The target is a PilZ domain-containing protein from Desulfarculaceae, and the sequence shown may be one domain of it: MGPERRAQIRDDADFAMELLVREAVSGKPLSTPCPAQVVNISRRGCCLALRRLDCGGFHLHRCLQSPQDYLLEFNLPLPGGGARLVTAELRWLNREPDDQDMPFRAGLALVKHPRP
The binder is a 68-residue minibinder, which starts out as: MSKYQKLLKKAFEKVGIKFDESYSFSDAIDLLHKKTGKDMDEIFFHVQALKKTAKEEDLKELAKFLAQ

Here is the predicted structure of the unmutated complex.
Amino acid sequence: MGPERRAQIRDDADFAMELLVREAVSGKPLSTPCPAQVVNISRRGCCLALRRLDCGGFHLHRCLQSPQDYLLEFNLPLPGGGARLVTAELRWLNREPDDQDMPFRAGLALVKHPRP
Amino acid sequence: MSKYQKLLKKAFEKVGIKFDESYSFSDAIDLLHKKTGKDMDEIFFHVQALKKTAKEEDLKELAKFLAQ
């Protein structure tokens, strides 16, 4: 019955992860792993907090005009252990002026499975 | 050229880059970063604002940032 574990941490959102950017057609990594924080997550999307928009040598703005060309991947920890690879497309980038440590936000739309 | 592109061209001229209508949004950010050395995250938000509003006020803010 810990108050700090109330519903405000719903959907397991608020965990650290490493983001990888991949070219969708080839599967080629376009970045090295980049630290990020998942702020919230749902069945359709999630919001990331970032220190920089340059993520592992790849600047995320490059995704915005052709989001289907880039896959953003990270591991989602599962209840009971292990992780599931999550694949997403970038939808928006924004600032969070109240967050001095991670001042940027990225909105992602989750994709179920890349086409074969 | 779009209204956004006409304003972006003015910003390019102020920093000494020849503008080309074929430059994408990403090309513009890359070229401004390469020419000025200014922080790419900040260039992105300035160029994004200019693209969304296409207003002279946002051109002035971008130009001011690039000149710092």

Everything that follows is computed, structures and outcomes alike: a prediction model's judgement of the interface, not a laboratory assay, decides whether a mutant counts as better or worse.

What happens when the phenylalanine at position 44, in the binder's third helix, becomes a threonine, as Phe44Thr? The mutant is predicted to bind better than the starting design. Phe44 lies against the target's Leu53, His61, Leu64 and Leu93, while Thr44 keeps only Leu53 and His61. Neighbours take up the lost ground: the binder's Phe25 now reaches the target's Leu64, and the side chain of Gln48 hydrogen-bonds to the backbone of Leu93. Perhaps the smaller residue leaves these neighbours more room. Phe44Thr is carried forward, and this mutant becomes the incumbent.

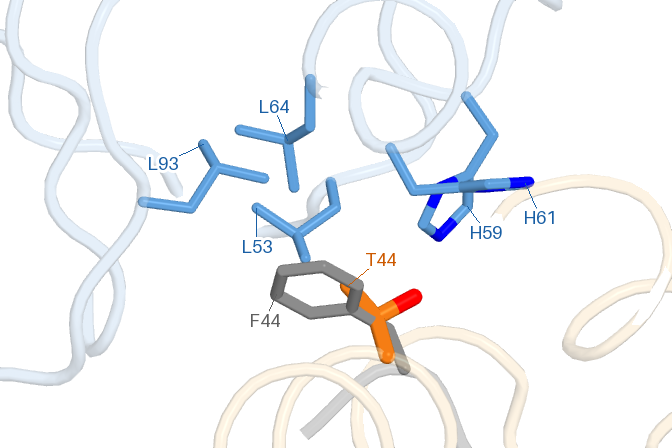
Phe44Thr in close-up, with the old side chain in gray, the new one in orange and the target's Leu53, His59, His61, Leu64 and Leu93 in blue. Dashes in these pictures mark polar contacts in a single prediction; a bond that most other predictions lack is treated as absent in the text.

Can the incumbent take a proline in its second helix and lose an acid in its third, through Ile29Pro+Asp41Thr? This double mutant is predicted to bind far worse, and the model finds no placement it trusts. In the incumbent, Ile29 rests on the target's His61. Asp41 forms a salt bridge with Arg52, hydrogen-bonds to His59 and to the backbone of Leu53, and touches Leu53 and Phe104. Threonine has no charge to offer Arg52, and proline tends to disrupt helices; either could be to blame, and the pair can't be separated here. The incumbent stays.

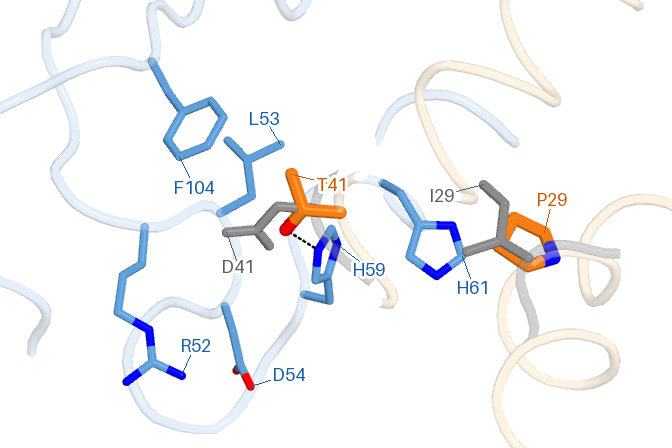
Ile29Pro+Asp41Thr in close-up, with the target's Arg52, Leu53, Asp54, His59, His61 and Phe104.

Would a flexible, nonpolar methionine serve in place of the aromatic ring at position 25 in helix 2, as Phe25Met? It comes out behind the incumbent in the prediction. Both side chains lie against the target's Leu64 and Gln65, but the hydrogen bond from the binder's own backbone at position 25 to Gln65 disappears. New contacts from Met40 to His61 and from Gln48 to Leu64 don't make up the difference. The missing ring may matter too, as methionine is nonpolar but not aromatic. Phe25 is kept.

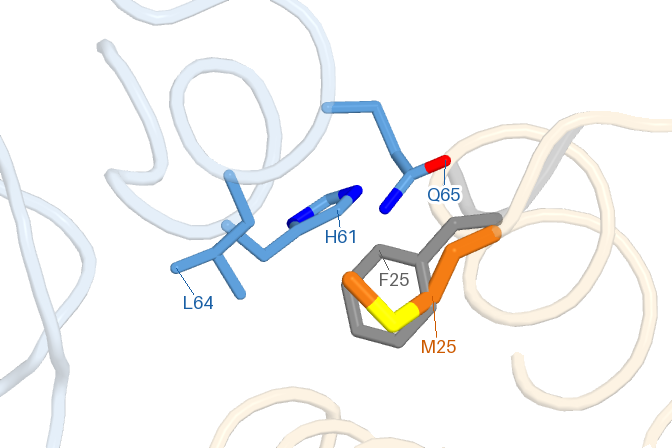
Phe25Met in close-up, with the target's His61, Leu64 and Gln65.

What if the same phenylalanine becomes a small polar residue while an acid in helix 3 turns basic, in Phe25Ser+Glu42Lys? The prediction puts this mutant far behind. Ser25 hydrogen-bonds to the target's Gln65 but loses Leu64, and Lys42 holds no steady contact where Glu42 has a salt bridge with Arg95. Some new contacts appear, from Ser24 to Gln65 and from Ser26 and Asp30 to His61. The likeliest reading is lost nonpolar contact at one site and like charges facing each other at the other, though their shares are unknown. Neither substitution is kept.

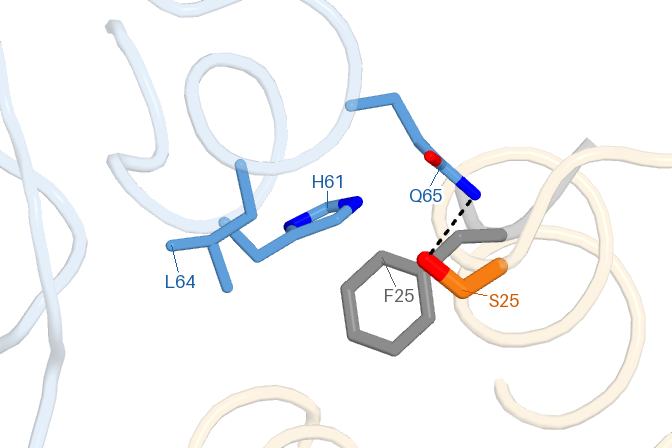
Phe25Ser in close-up, with the target's His61, Leu64 and Gln65.

How does helix 3 respond to a milder pair, Glu42Asn+Phe45Leu? The mutant is predicted to bind about as well as the incumbent. Asn42 replaces the salt bridge to the target's Arg95 with a hydrogen bond. Leu45 still lies against Leu93, Asn94, Arg95 and Phe104, giving up only Leu53, and Gln48 gains contact with Leu64. Leucine remains nonpolar, which may be why so much of the contact survives. Since the two changes arrive together, one could be masking the other. With no gain to show, the pair is set aside.

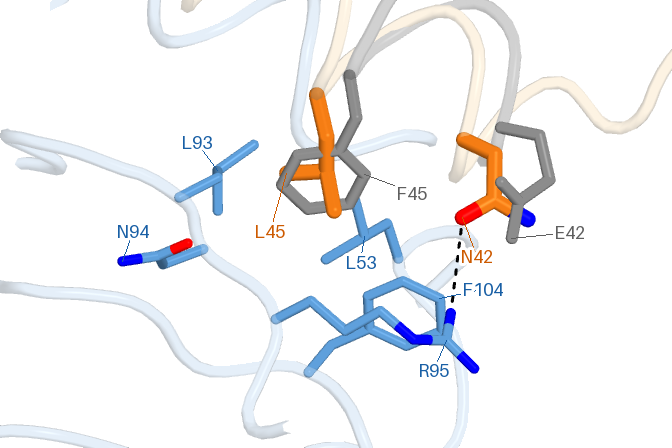
Glu42Asn+Phe45Leu in close-up, with the target's Leu53, Leu93, Asn94, Arg95 and Phe104.

Does position 45 accept another aromatic residue, one with a hydroxyl group, through Phe45Tyr? This mutant comes out far behind. Phe45 touches the target's Leu53, Leu93, Asn94, Arg95 and Phe104; of these, Tyr45 keeps only Arg95. Asp41, Glu42 and Gln48 make some new contacts nearby, without rescuing the prediction. The added polar group probably sits poorly in a largely nonpolar spot. Phe45 remains in the incumbent.

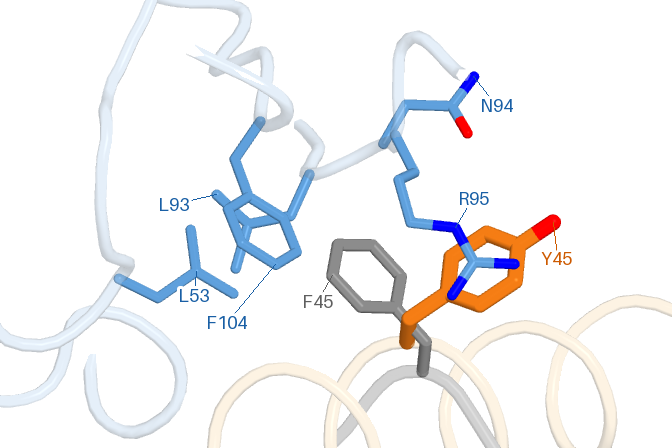
Phe45Tyr in close-up, with the target's Leu53, Leu93, Asn94, Arg95 and Phe104.

What follows from reversing a charge in helix 2 and putting an aromatic ring back at position 44, with Asp30Lys+Thr44Tyr? Binding is predicted to be far worse, with no reliable pose for the mutant. In the incumbent, Asp30 has a salt bridge with the target's Arg62, and Thr44 lies against Leu53 and His61. A lysine would set positive charge against positive charge at Arg62, a plausible cause, but the larger Tyr44 can't be cleared of blame. Both original residues stay.

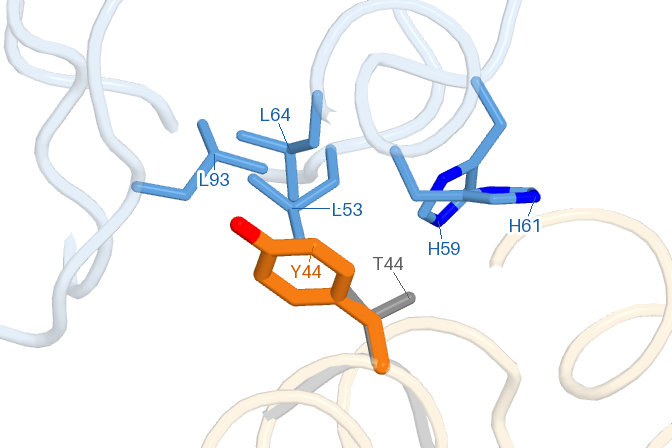
Thr44Tyr, laid onto the earlier design's pose, with the target's Leu53, His59, His61, Leu64 and Leu93.

Position 41 comes up again, this time by itself: can a nonpolar valine stand in for the acid, as Asp41Val? The mutant is predicted to bind far worse, and again the model can't settle the complex. Asp41 has the salt bridge with the target's Arg52 and hydrogen bonds to His59 and the backbone of Leu53. Valine's side chain can make none of these, which likely explains the fall. Here a single substitution is responsible, and Asp41 stays.

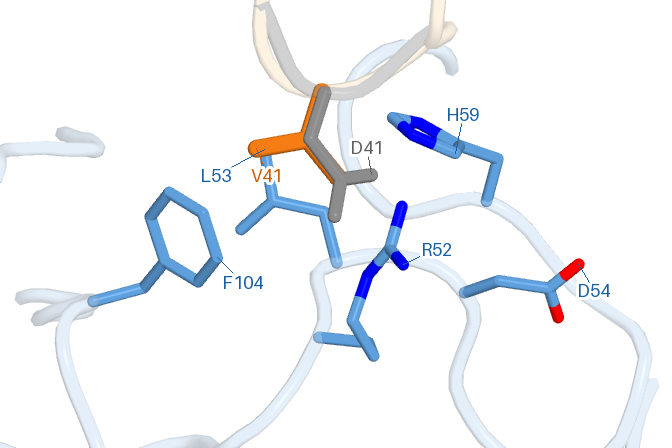
Asp41Val, laid onto the earlier design's pose, with the target's Arg52, Leu53, Asp54, His59 and Phe104.

And if the acid at position 30 is simply removed, with Asp30Gly? That mutant also falls far behind in the prediction. Gly30 has no side chain to meet the target's Arg62, so the salt bridge is gone, and a new hydrogen bond from Ser26 to His61 isn't enough to compensate. Loss of the negative charge is the simplest explanation, although glycine can also loosen a helix. The incumbent keeps Asp30.

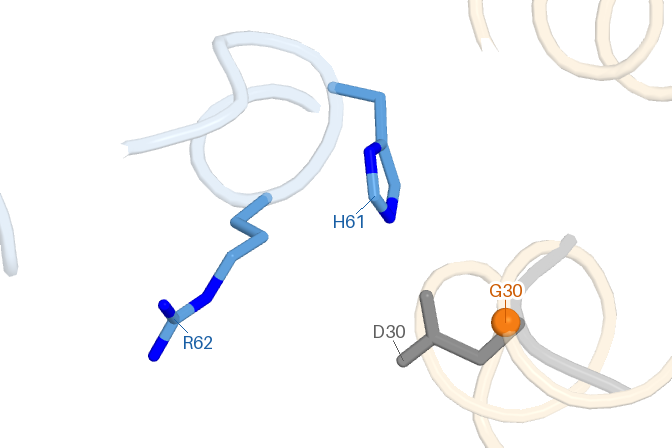
Asp30Gly in close-up, with the target's His61 and Arg62.

Could a larger polar residue at position 26 in helix 2 find more to hold, as in Ser26Asn? The prediction places it behind the incumbent. Ser26 makes only slight contact with the target's His61, Arg62 and Gln65, whereas Asn26 lies against His61 and hydrogen-bonds to the backbone of Arg62. On contacts alone this looks like a gain, so they don't explain the result. Ser26 is retained.

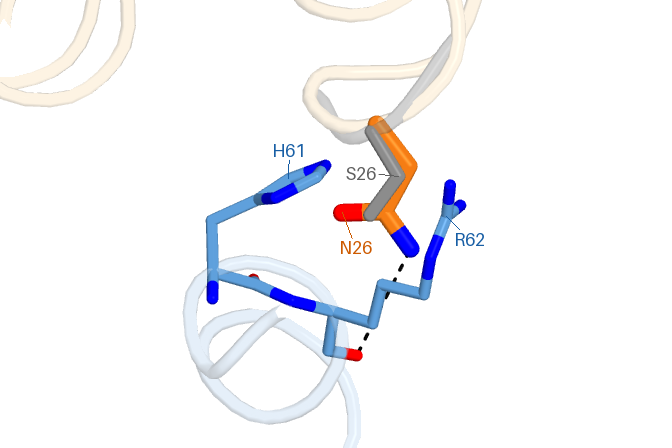
Ser26Asn in close-up, with the target's His61 and Arg62.

Is charge all that counts at position 39, in the loop before helix 3, or does length matter, as Asp39Glu asks? The mutant is predicted to bind worse. Asp39 has a salt bridge with the target's Arg52; Glu39 has the same charge but no steady contact, and a new touch from Met40 to His61 doesn't restore the balance. The longer side chain may not suit the spacing here. Asp39 stays in place.

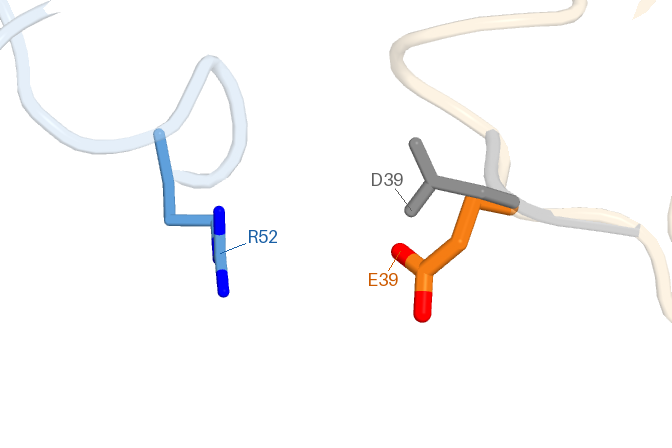
Asp39Glu in close-up, with the target's Arg52.

With an arginine close by, could position 45 do well with an acid, in Phe45Asp? It comes out far behind the incumbent. Asp45 does form a salt bridge with the target's Arg95, but contact with Leu53, Leu93, Asn94 and Phe104 is lost, and a new contact from Asp41 to Arg52 changes little. One salt bridge apparently can't pay for so much lost nonpolar surface. Phe45 holds its place.

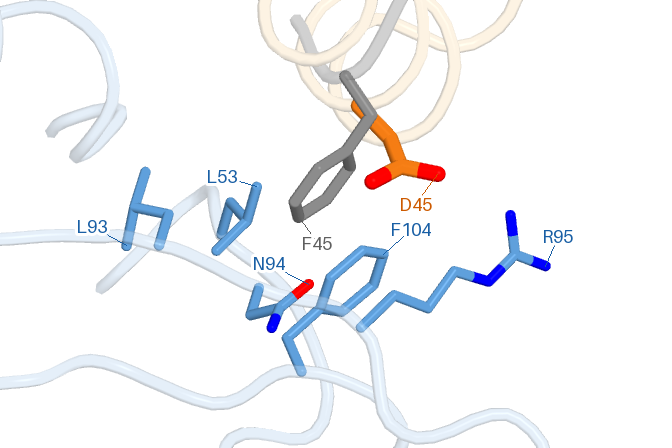
Phe45Asp in close-up, with the target's Leu53, Leu93, Asn94, Arg95 and Phe104.

What about a ring that is smaller and more polar at that site, Phe45His? It, too, is predicted to bind far worse. His45 touches only the target's Arg95, leaving Leu53, Leu93, Asn94 and Phe104 without their partner. As with tyrosine, being aromatic isn't enough; the polarity of the ring is a likely reason. The substitution is dropped.

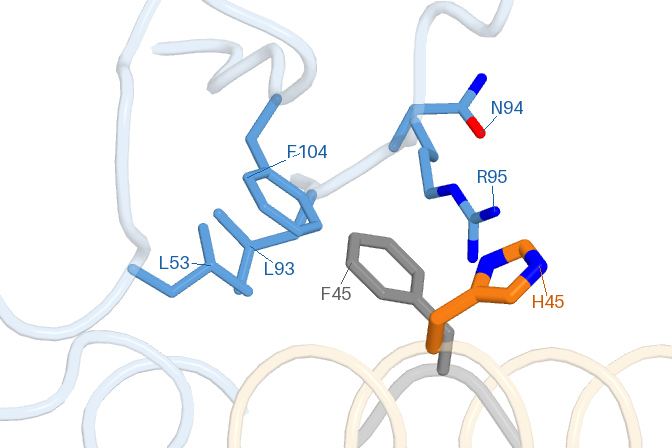
Phe45His in close-up, with the target's Leu53, Leu93, Asn94, Arg95 and Phe104.

Back in helix 2, can a long, positively charged side chain replace the ring at position 25, as Phe25Lys? The mutant lands far behind in the prediction. Lys25 still lies along the target's Leu64 but loses Gln65, including the hydrogen bond from the binder's backbone. Asp30 and Met40 each gain a contact with His61, to no overall benefit. A charged group is probably a poor match for the nonpolar Leu64. Phe25 stays.

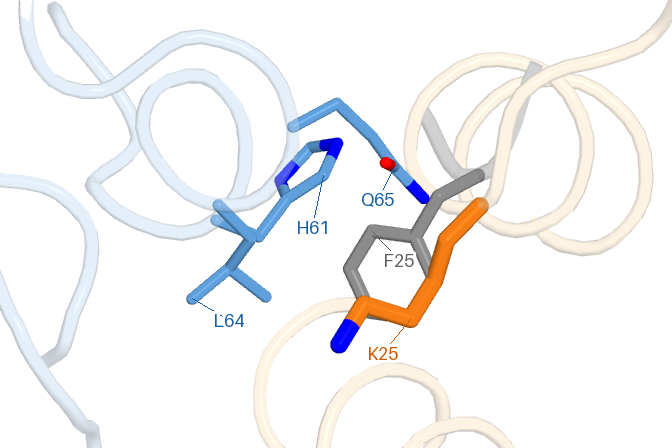
Phe25Lys in close-up, with the target's His61, Leu64 and Gln65.

How much does the exact shape of a nonpolar residue matter at position 29, tested by Ile29Leu? The mutant is predicted to bind worse than the incumbent. Leu29 still rests on the target's His61, just as Ile29 does, and Met40 even adds a contact with the same histidine. The two side chains are equal in size and similarly nonpolar, so the listed contacts leave the drop unexplained. Ile29 is kept.

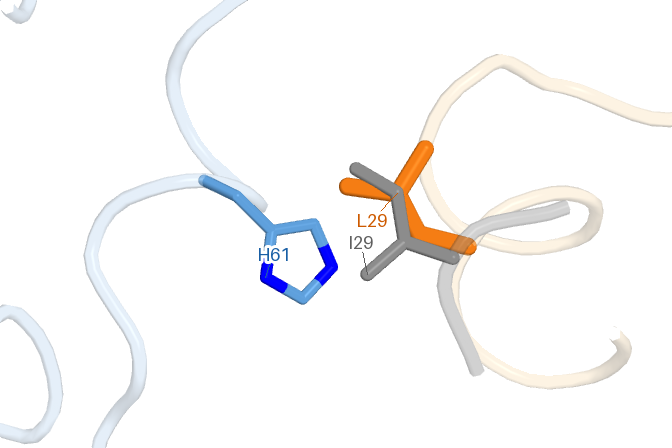
Ile29Leu in close-up, with the target's His61.

If valine can't replace Asp41, can a longer acid, here paired with a new charge just ahead of helix 2, in Ser24Asp+Asp41Glu? Binding is predicted to be far worse, and no dependable pose emerges. Ser24 has only a glancing contact with the target's Gln65, while Asp41 has its salt bridge to Arg52 and its hydrogen bonds to His59 and the backbone of Leu53. Glutamate keeps the charge but is longer, which may upset that arrangement; Ser24Asp could also contribute. The incumbent is unchanged.

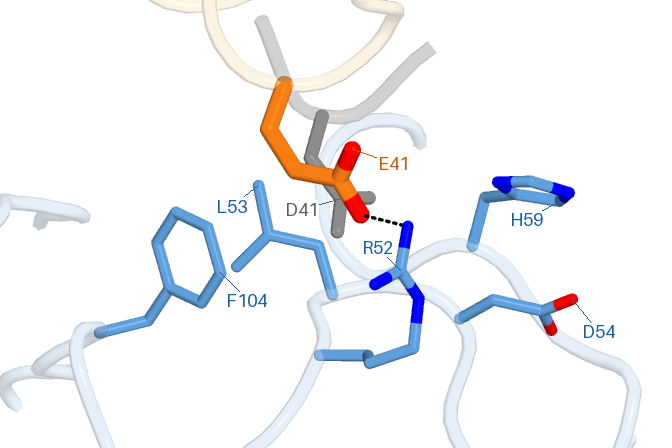
Asp41Glu in close-up, with the target's Arg52, Leu53, Asp54, His59 and Phe104.

What does a large aromatic residue do further along helix 3, in Gln48Tyr+Lys51His? This mutant comes out ahead of the incumbent. Gln48 hydrogen-bonds to the backbone of the target's Leu93; Tyr48 gives that up and lies against Leu64 and Leu93 instead. Position 51 only grazes Gln65, before and after. Tyr48's broader nonpolar contact with two leucines is a reasonable explanation, but no mutant separates the pair. Both substitutions are carried forward.

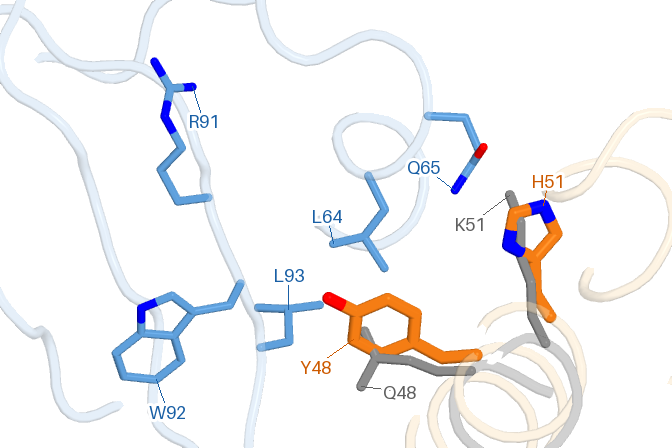
Gln48Tyr+Lys51His in close-up, with the target's Leu64, Gln65, Arg91, Trp92 and Leu93.

Which design is the best overall? It is this last mutant, which carries Phe44Thr+Gln48Tyr+Lys51His and is predicted to bind far better than the starting design: MSKYQKLLKKAFEKVGIKFDESYSFSDAIDLLHKKTGKDMDEITFHVYALHKTAKEEDLKELAKFLAQ

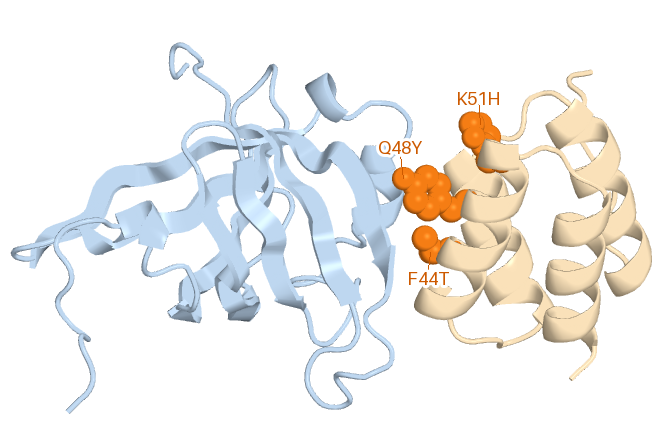
The whole final complex, with the target in pale blue, the binder in pale orange and the side chains that differ from the start as orange spheres.

So what does this target want from a binder? The predictions favor acids facing its arginines: Asp39 and Asp41 at Arg52, Asp30 at Arg62 and Glu42 at Arg95. Position 41 looks the most demanding, since every mutant that changes it loses its pose, though only valine is tested there alone. Asp39 doesn't tolerate even glutamate without a loss. At position 42 the evidence is softer, because asparagine passes and lysine fails only alongside other changes.

Between these charges, the predictions favor nonpolar side chains. Phe45 meets Leu53, Leu93 and Phe104, and tyrosine, histidine and aspartate all fail there; leucine holds level, but only together with Glu42Asn. Phe25 suits Leu64 and Gln65 better than methionine or lysine. Its backbone hydrogen bond to Gln65 is absent from the final design, so that bond can't be essential. Ile29 does better against His61 than leucine, for reasons the contacts don't show.

Size needs judging site by site. Threonine beats phenylalanine at position 44, while tyrosine at 48 appears to help by covering Leu64 and Leu93, with the caveat that Lys51His comes with it. What the predictions advise against is polar or charged residues at 25 and 45, loss of the acid at 30 or 41, and trust in contact gains alone: Ser26Asn adds contacts and still falls behind.